# Interface edits in a minibinder against an Ectobacillus DUF4397 protein

The starting design is a 64-residue, four-helix minibinder that sits across strands and loops of its target, a DUF4397 domain-containing protein from Ectobacillus. All structures and outcomes here are model predictions, unverified by experiment.

Target: MYRSATPAKVRVLHAFPKYPVYDIHVNHQPVLQKLALKQCSETFSLPPGQYRFDVMEGVKTALSAIIPIRSGMSYLLIITGKSTPRILQYTEDTFLPFGQAKIRLGHFSSDAPPIDLFLKTGEPLFSSVAFTELTAYLQVSPGVADFEIRASESEKPLLTSPRLHIEANRVYTFYTVDFLSKMELLYITN

Starting design: NEDDDEIYPFEERLQGLKAVGFELDESLSPNPLRKSMHKAEIKLEKDPELRRQRREFVKRLRAQ

Backbone model:
């Protein structure tokens, strides 16, 4: 009996502020519909392979990309860009730390400078994170977190997050999104 | 206006900076490494020839 390869898990984050809603087709089949700006999709599965992803503005194709999908991987695909949209492919680490949490920072605000993430107590967690960068995970203890985003070069505060309770055994991807004038810090978990 | 819309993922940023002559200590922890890359990029973005050289290097890298 031939064993099939382990499917990959995929979710898609819409982080391109110039268009409010996308549909996503994979190999010409509709897979995600009405994916709104700032929204991350539910997870779907794909067998390993090469896939054509089409990002749709209604019936119009805004971009197409060939995305390689490897067996057993977990992917976060992010639609972002400057003047035109692009799909960037990132991995997710779904392994949960015992009694701890993991956090990382993505920067998807195309007109913002490189950013730092600080705890409001003054401790820097991530420094000089550039547009389209998604950092490696940092292990942290569970607890209350109040974050501040600062511009790296000027150290100017740009935004503060709402208070968040970081839960044990949970993995967080925090991200900036939207144009600088409306930039938010949001998050997704596994 | 290809240059204005270009996006370089982290590894292409790192390799591009090295290719145009910046010395970066890749053994640094992530935060100091990003800071050193950012300082180099400030200089690169003010220099049209370095931007051109990085763009050409990345084109060749992607063509492999």
């Amino acid at each position: 009996m031939y064993r099939s390869a382990t499917p990959a898990k995929v979710r898609v984050l819409h982080a391109f502020p110039k268009y409010p809603v996308y549909d996503i087709h994979v190999n010409h089949q509709p897979v995600l519909q009405k994916l709104a700006l700032k929204q991350c999709s539910e997870t779907f599965s794909l067998p390993p392979g090469q896939y054509r992803f089409d990002v749709m503005e209604g019936v119009k194709t805004a971009l197409s990309a060939i995305i390689p999908i490897r067996s057993g991987m977990s992917y976060l695909l992010i639609i972002t860009g400057k003047s035109t949209p692009r799909i960037l492919q990132y991995t997710e680490d779904t392994f949960l730390p015992f009694g701890q949490a993991k956090i990382r920072l993505g920067h998807f605000s195309s007109d913002a400078p490189p950013i730092d993430l600080f705890l409001k107590t003054g401790e820097p967690l991530f420094s000089s994170v550039a547009f389209t960068e998604l950092t490696a995970y940092l292990q942290v203890s569970p607890g209350v977190a109040d974050f501040e985003i600062r511009a790296s070069e000027s150290e100017k505060p740009l935004l503060t997050s709402p208070r968040l309770h970081i839960e044990a055994n949970r993995v967080y991807t925090f991200y900036t999104v939207d144009f600088l004038s409306k930039m938010e810090l949001l998050y997704i978990t596994n | 206006n290809e240059d204005d819309d270009e996006i370089y993922p982290f590894e292409e940023r790192l390799q591009g900076l090295k290719a145009v002559g910046f010395e970066l200590d890749e053994s640094l922890s992530p935060n100091p490494l990003r800071k050193s890359m950012h300082k180099a990029e400030i200089k690169l973005e003010k220099d049209p020839e370095l931007r051109r050289q990085r763009r050409e290097f990345v084109k060749r890298l992607r063509a492999q």

Binder helix 1 and the following loop meet target G81–R86, F131 and T132. Helix 2 faces target E133, while helix 3 lies against the target's L125–V129 strand and reaches its P114 and E153. Each design edits the baseline, the best binder so far.

## 1. H38->T

Binder H38, in helix 3, rests against target P114. For binding, H38->T is predicted to be strongly detrimental. The model finds no reliable placement, possibly because this baseline depends on the ring's contact with proline.

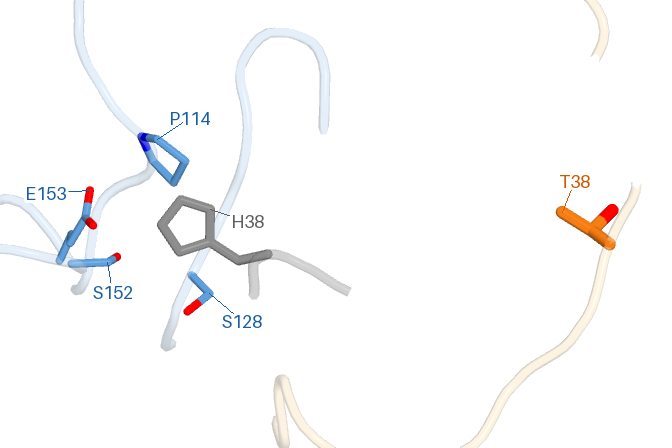
H38->T overlaid on the earlier pose near target P114 and E153, with the old side chain gray, the new orange and target residues blue. Only one of the repeated predictions is pictured each time, with dashes for its possible hydrogen bonds; a bond that most other predictions lack is treated as absent in the text.

## 2. S36->A

Binder S36, in helix 3, has no lasting target contact. The edit pushes predicted binding upward and enters the baseline. A36 also lacks a partner, so alanine's greater helix propensity may be responsible.

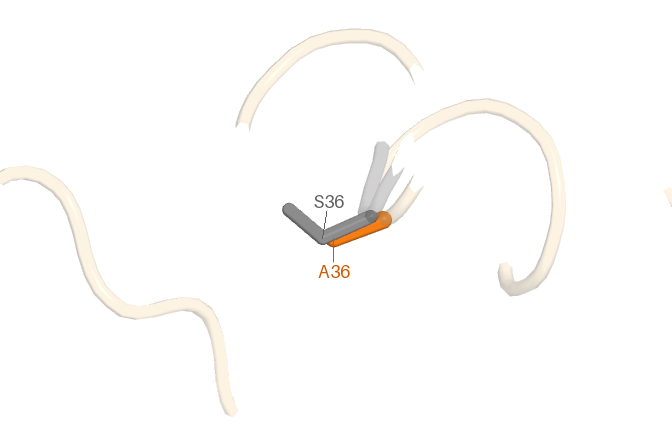
S36->A, with no target residue close enough to draw.

## 3. D4->G + I7->V + I42->L

In helix 1, the D4 backbone hydrogen-bonds to target K82. Loop residue I7 nestles among target G81, R86, F131 and T132, and I42 in helix 3 meets target E153. In this variant, modelled recognition is poorer. V7 retains only T132, while G4 and L42 merely graze their partners. Valine may be too short for the site, though the edits cannot be separated.

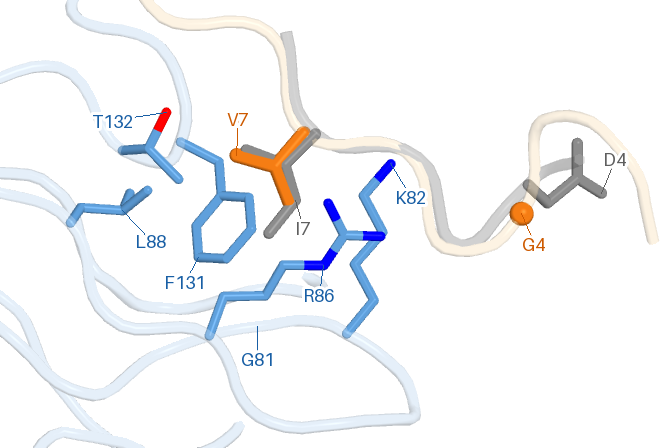
I7->V and D4->G with target G81, K82, R86, F131 and T132.

## 4. Y8->L

Binder loop residue Y8 only brushes target T132. Computationally, the variant binds less favorably than the baseline. L8 makes similarly light contact, but binder E6 loses its backbone hydrogen bond to target K82, suggesting that tyrosine helps position this segment.

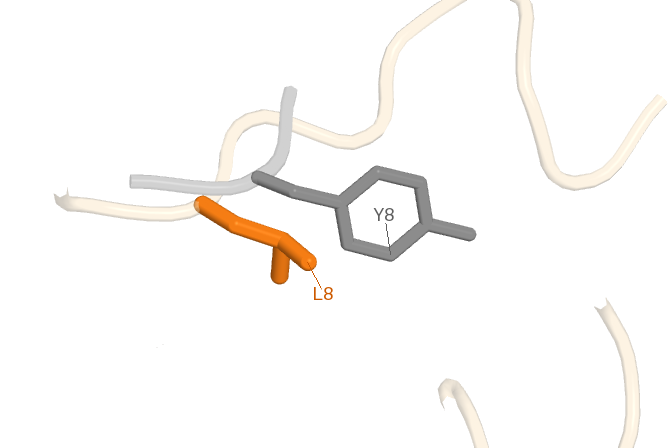
Y8->L, with no target residue in drawing range.

## 5. D4->Y + N31->S + K35->S

The D4 backbone bonds to target K82. In helix 3, N31 hydrogen-bonds to the target backbone at L125 and S127 and lies against F126, while binder K35 leans on S127. The variant is thought to be far less able to bind. It has no dependable pose; serine may be too short to replace N31, although any of the edits could contribute.

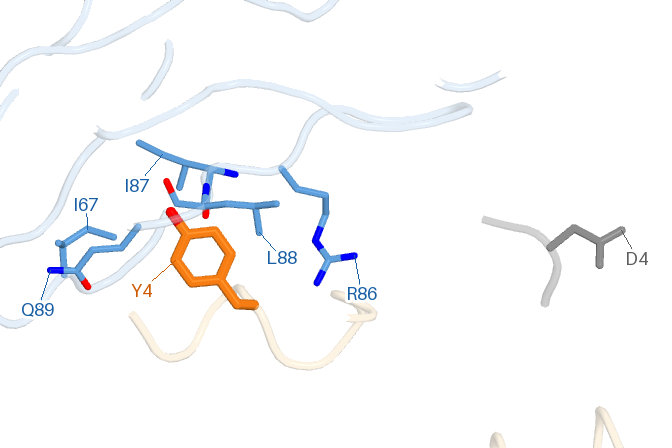
D4->Y overlaid on the earlier pose near target R86, I87 and L88.

## 6. D5->E + R34->D

D5, in helix 1, hydrogen-bonds to target S83 and T84. R34, in helix 3, bonds to the target's S127 backbone, covers S128, V129 and T135, and forms a salt bridge with E133. The pair is predicted to be highly detrimental to binding. No clear pose emerges, plausibly in part because D34 would face E133 with a like charge.

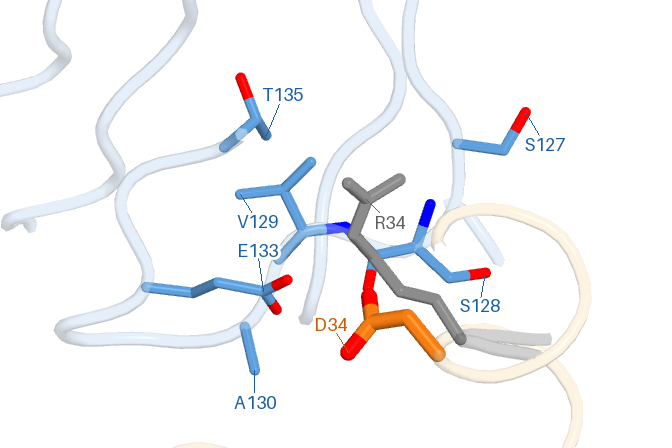
R34->D overlaid on the earlier pose near target S127, S128 and E133.

## 7. R13->L + K35->A

R13, in helix 2, forms a salt bridge with target E133, and K35 contacts target S127. These edits push predicted binding sharply downward. The binder cannot be placed reliably. Removing positive charge near acidic E133 is a possible cause, but neither edit is isolated.

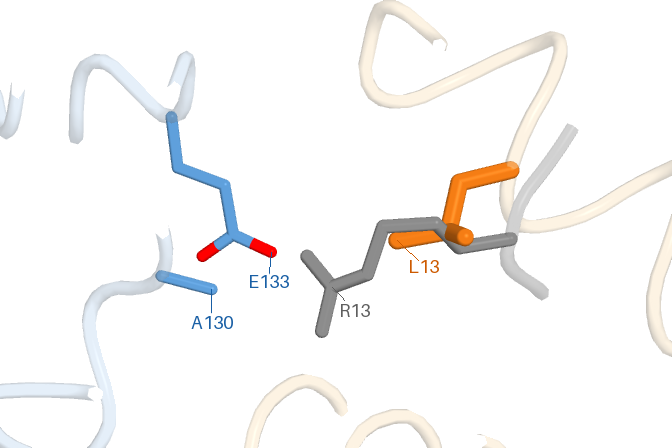
R13->L with target A130 and E133.

## 8. S29->P + P32->D + L61->R

Binder S29 in a loop, P32 in helix 3 and L61 in helix 4 all lack persistent target contacts. In this variant, predicted recognition is better, and all three edits carry forward. The new residues also lack partners, so contacts do not explain the gain. Proline may stiffen the loop, and aspartate often suits a helix's first turn.

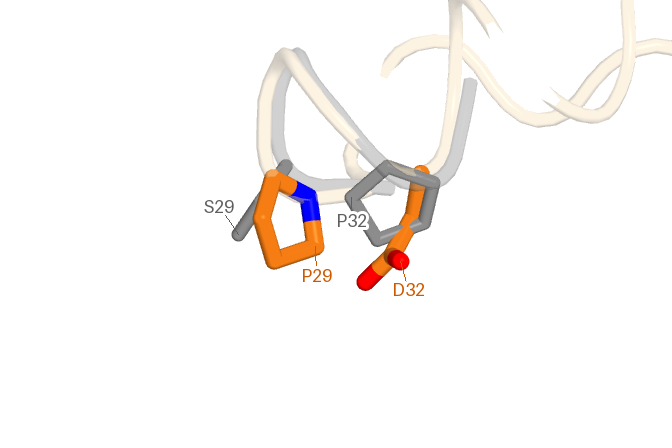
S29->P and P32->D, with no target residue near enough to show.

## 9. R13->S + N31->H

Binder R13 now only skims target A130, F131 and E133, while N31 still bonds to the target strand. Computationally, the variant binds much less favorably than the baseline. Its placement is uncertain. Histidine's ring may not reproduce the amide's bonding geometry, though losing R13 could also matter.

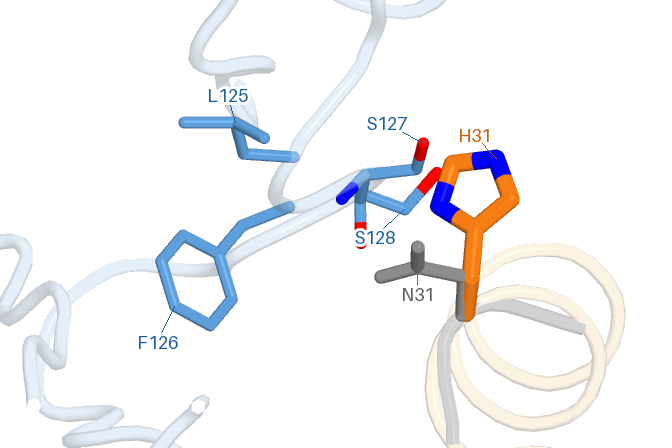
N31->H overlaid on the earlier pose beside target L125–S128.

## 10. D5->S

Binder D5 hydrogen-bonds to target S83 and T84 and now forms a salt bridge with R86. The edit is expected to leave the binder less able to bind. S5 holds no stable contact, and binder E6 loses its bond to target K82. Binder D4 gains a hydrogen bond to target T84, apparently too little to replace the carboxylate's interactions.

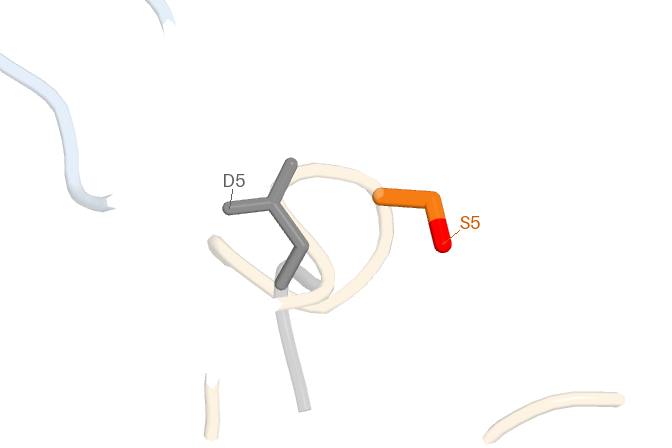
D5->S, with the old binder overlaid on the new pose and no target residue drawn.

## 11. R34->Q + K35->R + H38->K

Binder R34 spans target S127–V129 and E133, K35 meets target S127, and H38 meets target P114. For binding, the combination is predicted to be severely detrimental. No trustworthy pose results. Although the face stays positively charged, its new side-chain shapes may fit poorly.

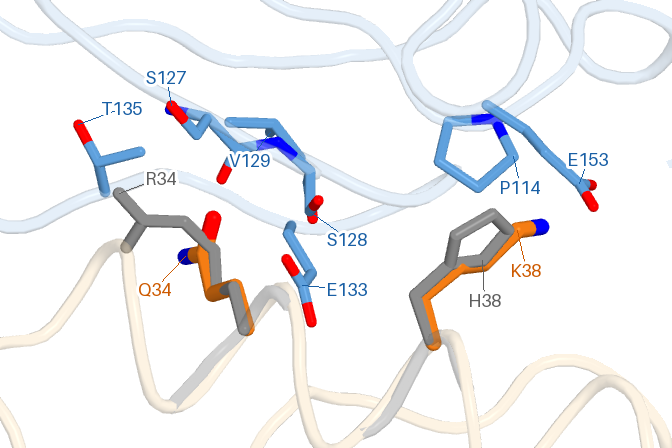
R34->Q and H38->K overlaid on the earlier pose near target P114, S128 and E133.

## 12. D5->S + R34->F

D5 engages target S83, T84 and R86, and R34 lies along target S127–V129 and E133. The edits push computed binding steeply downward. The model cannot settle on a pose. Because D5->S alone is milder, phenylalanine probably adds damage, offering bulk without arginine's charge or hydrogen-bond donors.

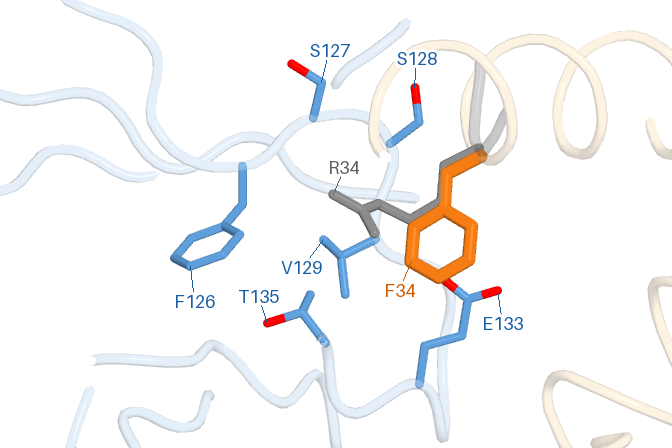
R34->F overlaid on the earlier pose near target S127–V129 and E133.

## 13. P9->T + H38->T

Binder loop residue P9 grazes target L88 and T132, and H38 rests on target P114. In this variant, modelled recognition is better, and both edits join the baseline. T9 has no lasting contact, but the neighboring Y8 backbone now hydrogen-bonds to target T132. Binder T38 and I42 both meet target E153.

There are apparent costs: binder D5 loses its salt bridge to target R86, binder R62 approaches that like charge, and binder E6 loses its bond to target K82. The contrast with design 1 suggests that T38 depends on context, perhaps a loop freed from proline or the edits retained earlier.

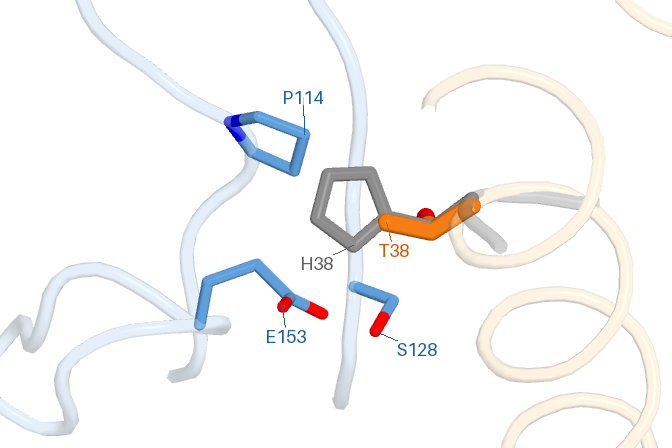
H38->T with target P114, S128 and E153.

## 14. N31->Y

Binder N31 bonds to the target backbone at L125 and S127 and sits against F126. Computationally, the variant binds far less favorably than the baseline. It has no reliable pose. This single edit suggests that a bulky ring cannot replace the compact amide against the strand.

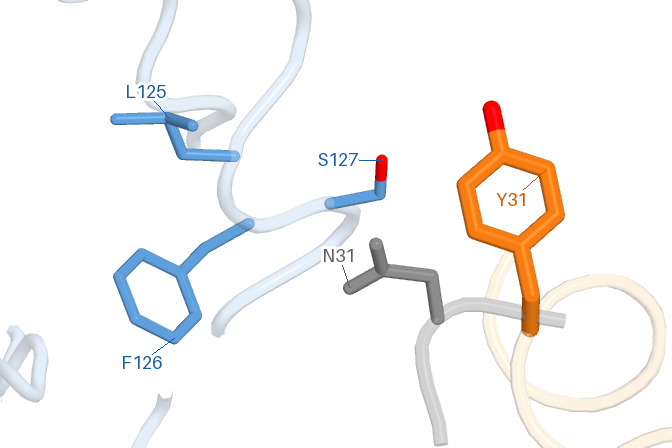
N31->Y with target L125, F126 and S127.

## 15. D3->S + D4->F + R34->H

In helix 1, D3 brushes target K82, and D4 now hydrogen-bonds to target S83, T84 and R86. R34 bonds to target S127 and pairs with E133. The variant is thought to be much less able to bind. Its position is unresolved, perhaps because two polar anchors are disrupted together.

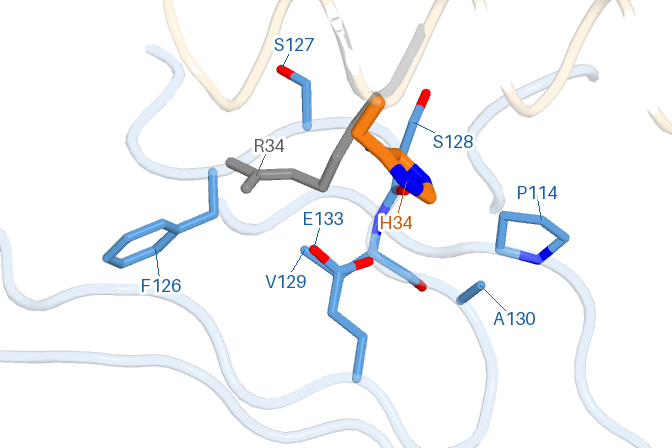
R34->H overlaid on the earlier pose near target S127–V129 and E133.

## 16. P30->A

Binder P30, at the start of helix 3, has no consistent target contact. For binding, P30->A is predicted to be roughly neutral, and the baseline keeps proline. A30 likewise has no partner, which may explain the tolerance.

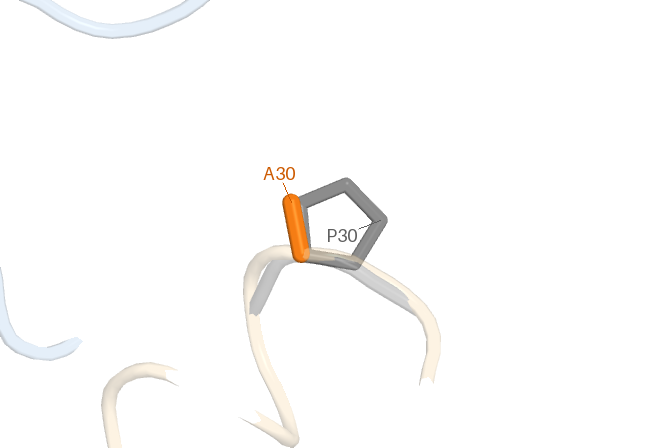
P30->A, with no target residue close enough to show.

## 17. Y8->P + F10->P + T38->H

The Y8 backbone bonds to target T132, F10 in helix 2 lies against target E133, and T38 meets target E153. These edits push predicted binding far downward. P8 only grazes T132, P10 still touches E133, and H38 returns to target P114.

Binder R13 gains hydrogen bonds to target F131 and T132, but both it and R34 lose their salt bridges to E133, and binder I7 leaves F131. Proline restricts the backbone and lacks an amide hydrogen, so the two prolines may distort this region, although no edit is isolated.

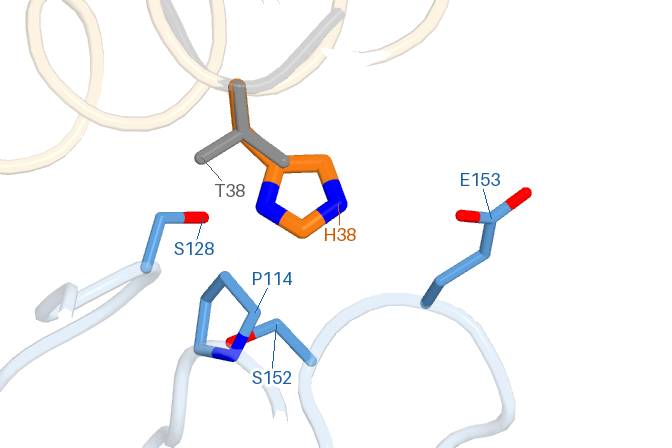
T38->H with target P114, S128, S152 and E153.

## The best design and what the target favors

Design 13 is best overall, with predicted binding far better than the start. It carries P9->T + S29->P + P32->D + S36->A + H38->T + L61->R.

Final design: NEDDDEIYTFEERLQGLKAVGFELDESLPPNDLRKAMTKAEIKLEKDPELRRQRREFVKRRRAQ

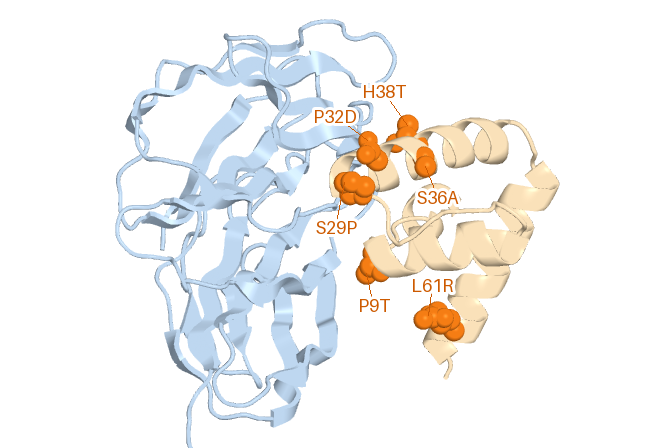
The final complex, with the target pale blue, the binder pale orange and side chains that differ from the start as orange spheres.

The predictions favor a compact amide at binder position 31 and arginine at 34, both hydrogen-bonding to the backbone of the target's L125–V129 strand. Binder R34 and R13 pair with target E133, with binder F10 and K35 adding contact nearby. Target S83–R86 appears to suit aspartate from helix 1, supplied first by D5 and finally by D4, beside a hydrophobic residue as large as I7. Several of these preferences rest on combined edits.

The model also favors keeping binder Y8 and using helix-friendly alanine at 36, whereas threonine at 38 is favored only in the later background. It disfavors rings at 31, acidic or aromatic replacements at 34, serine at 5, and probably prolines at 8 and 10.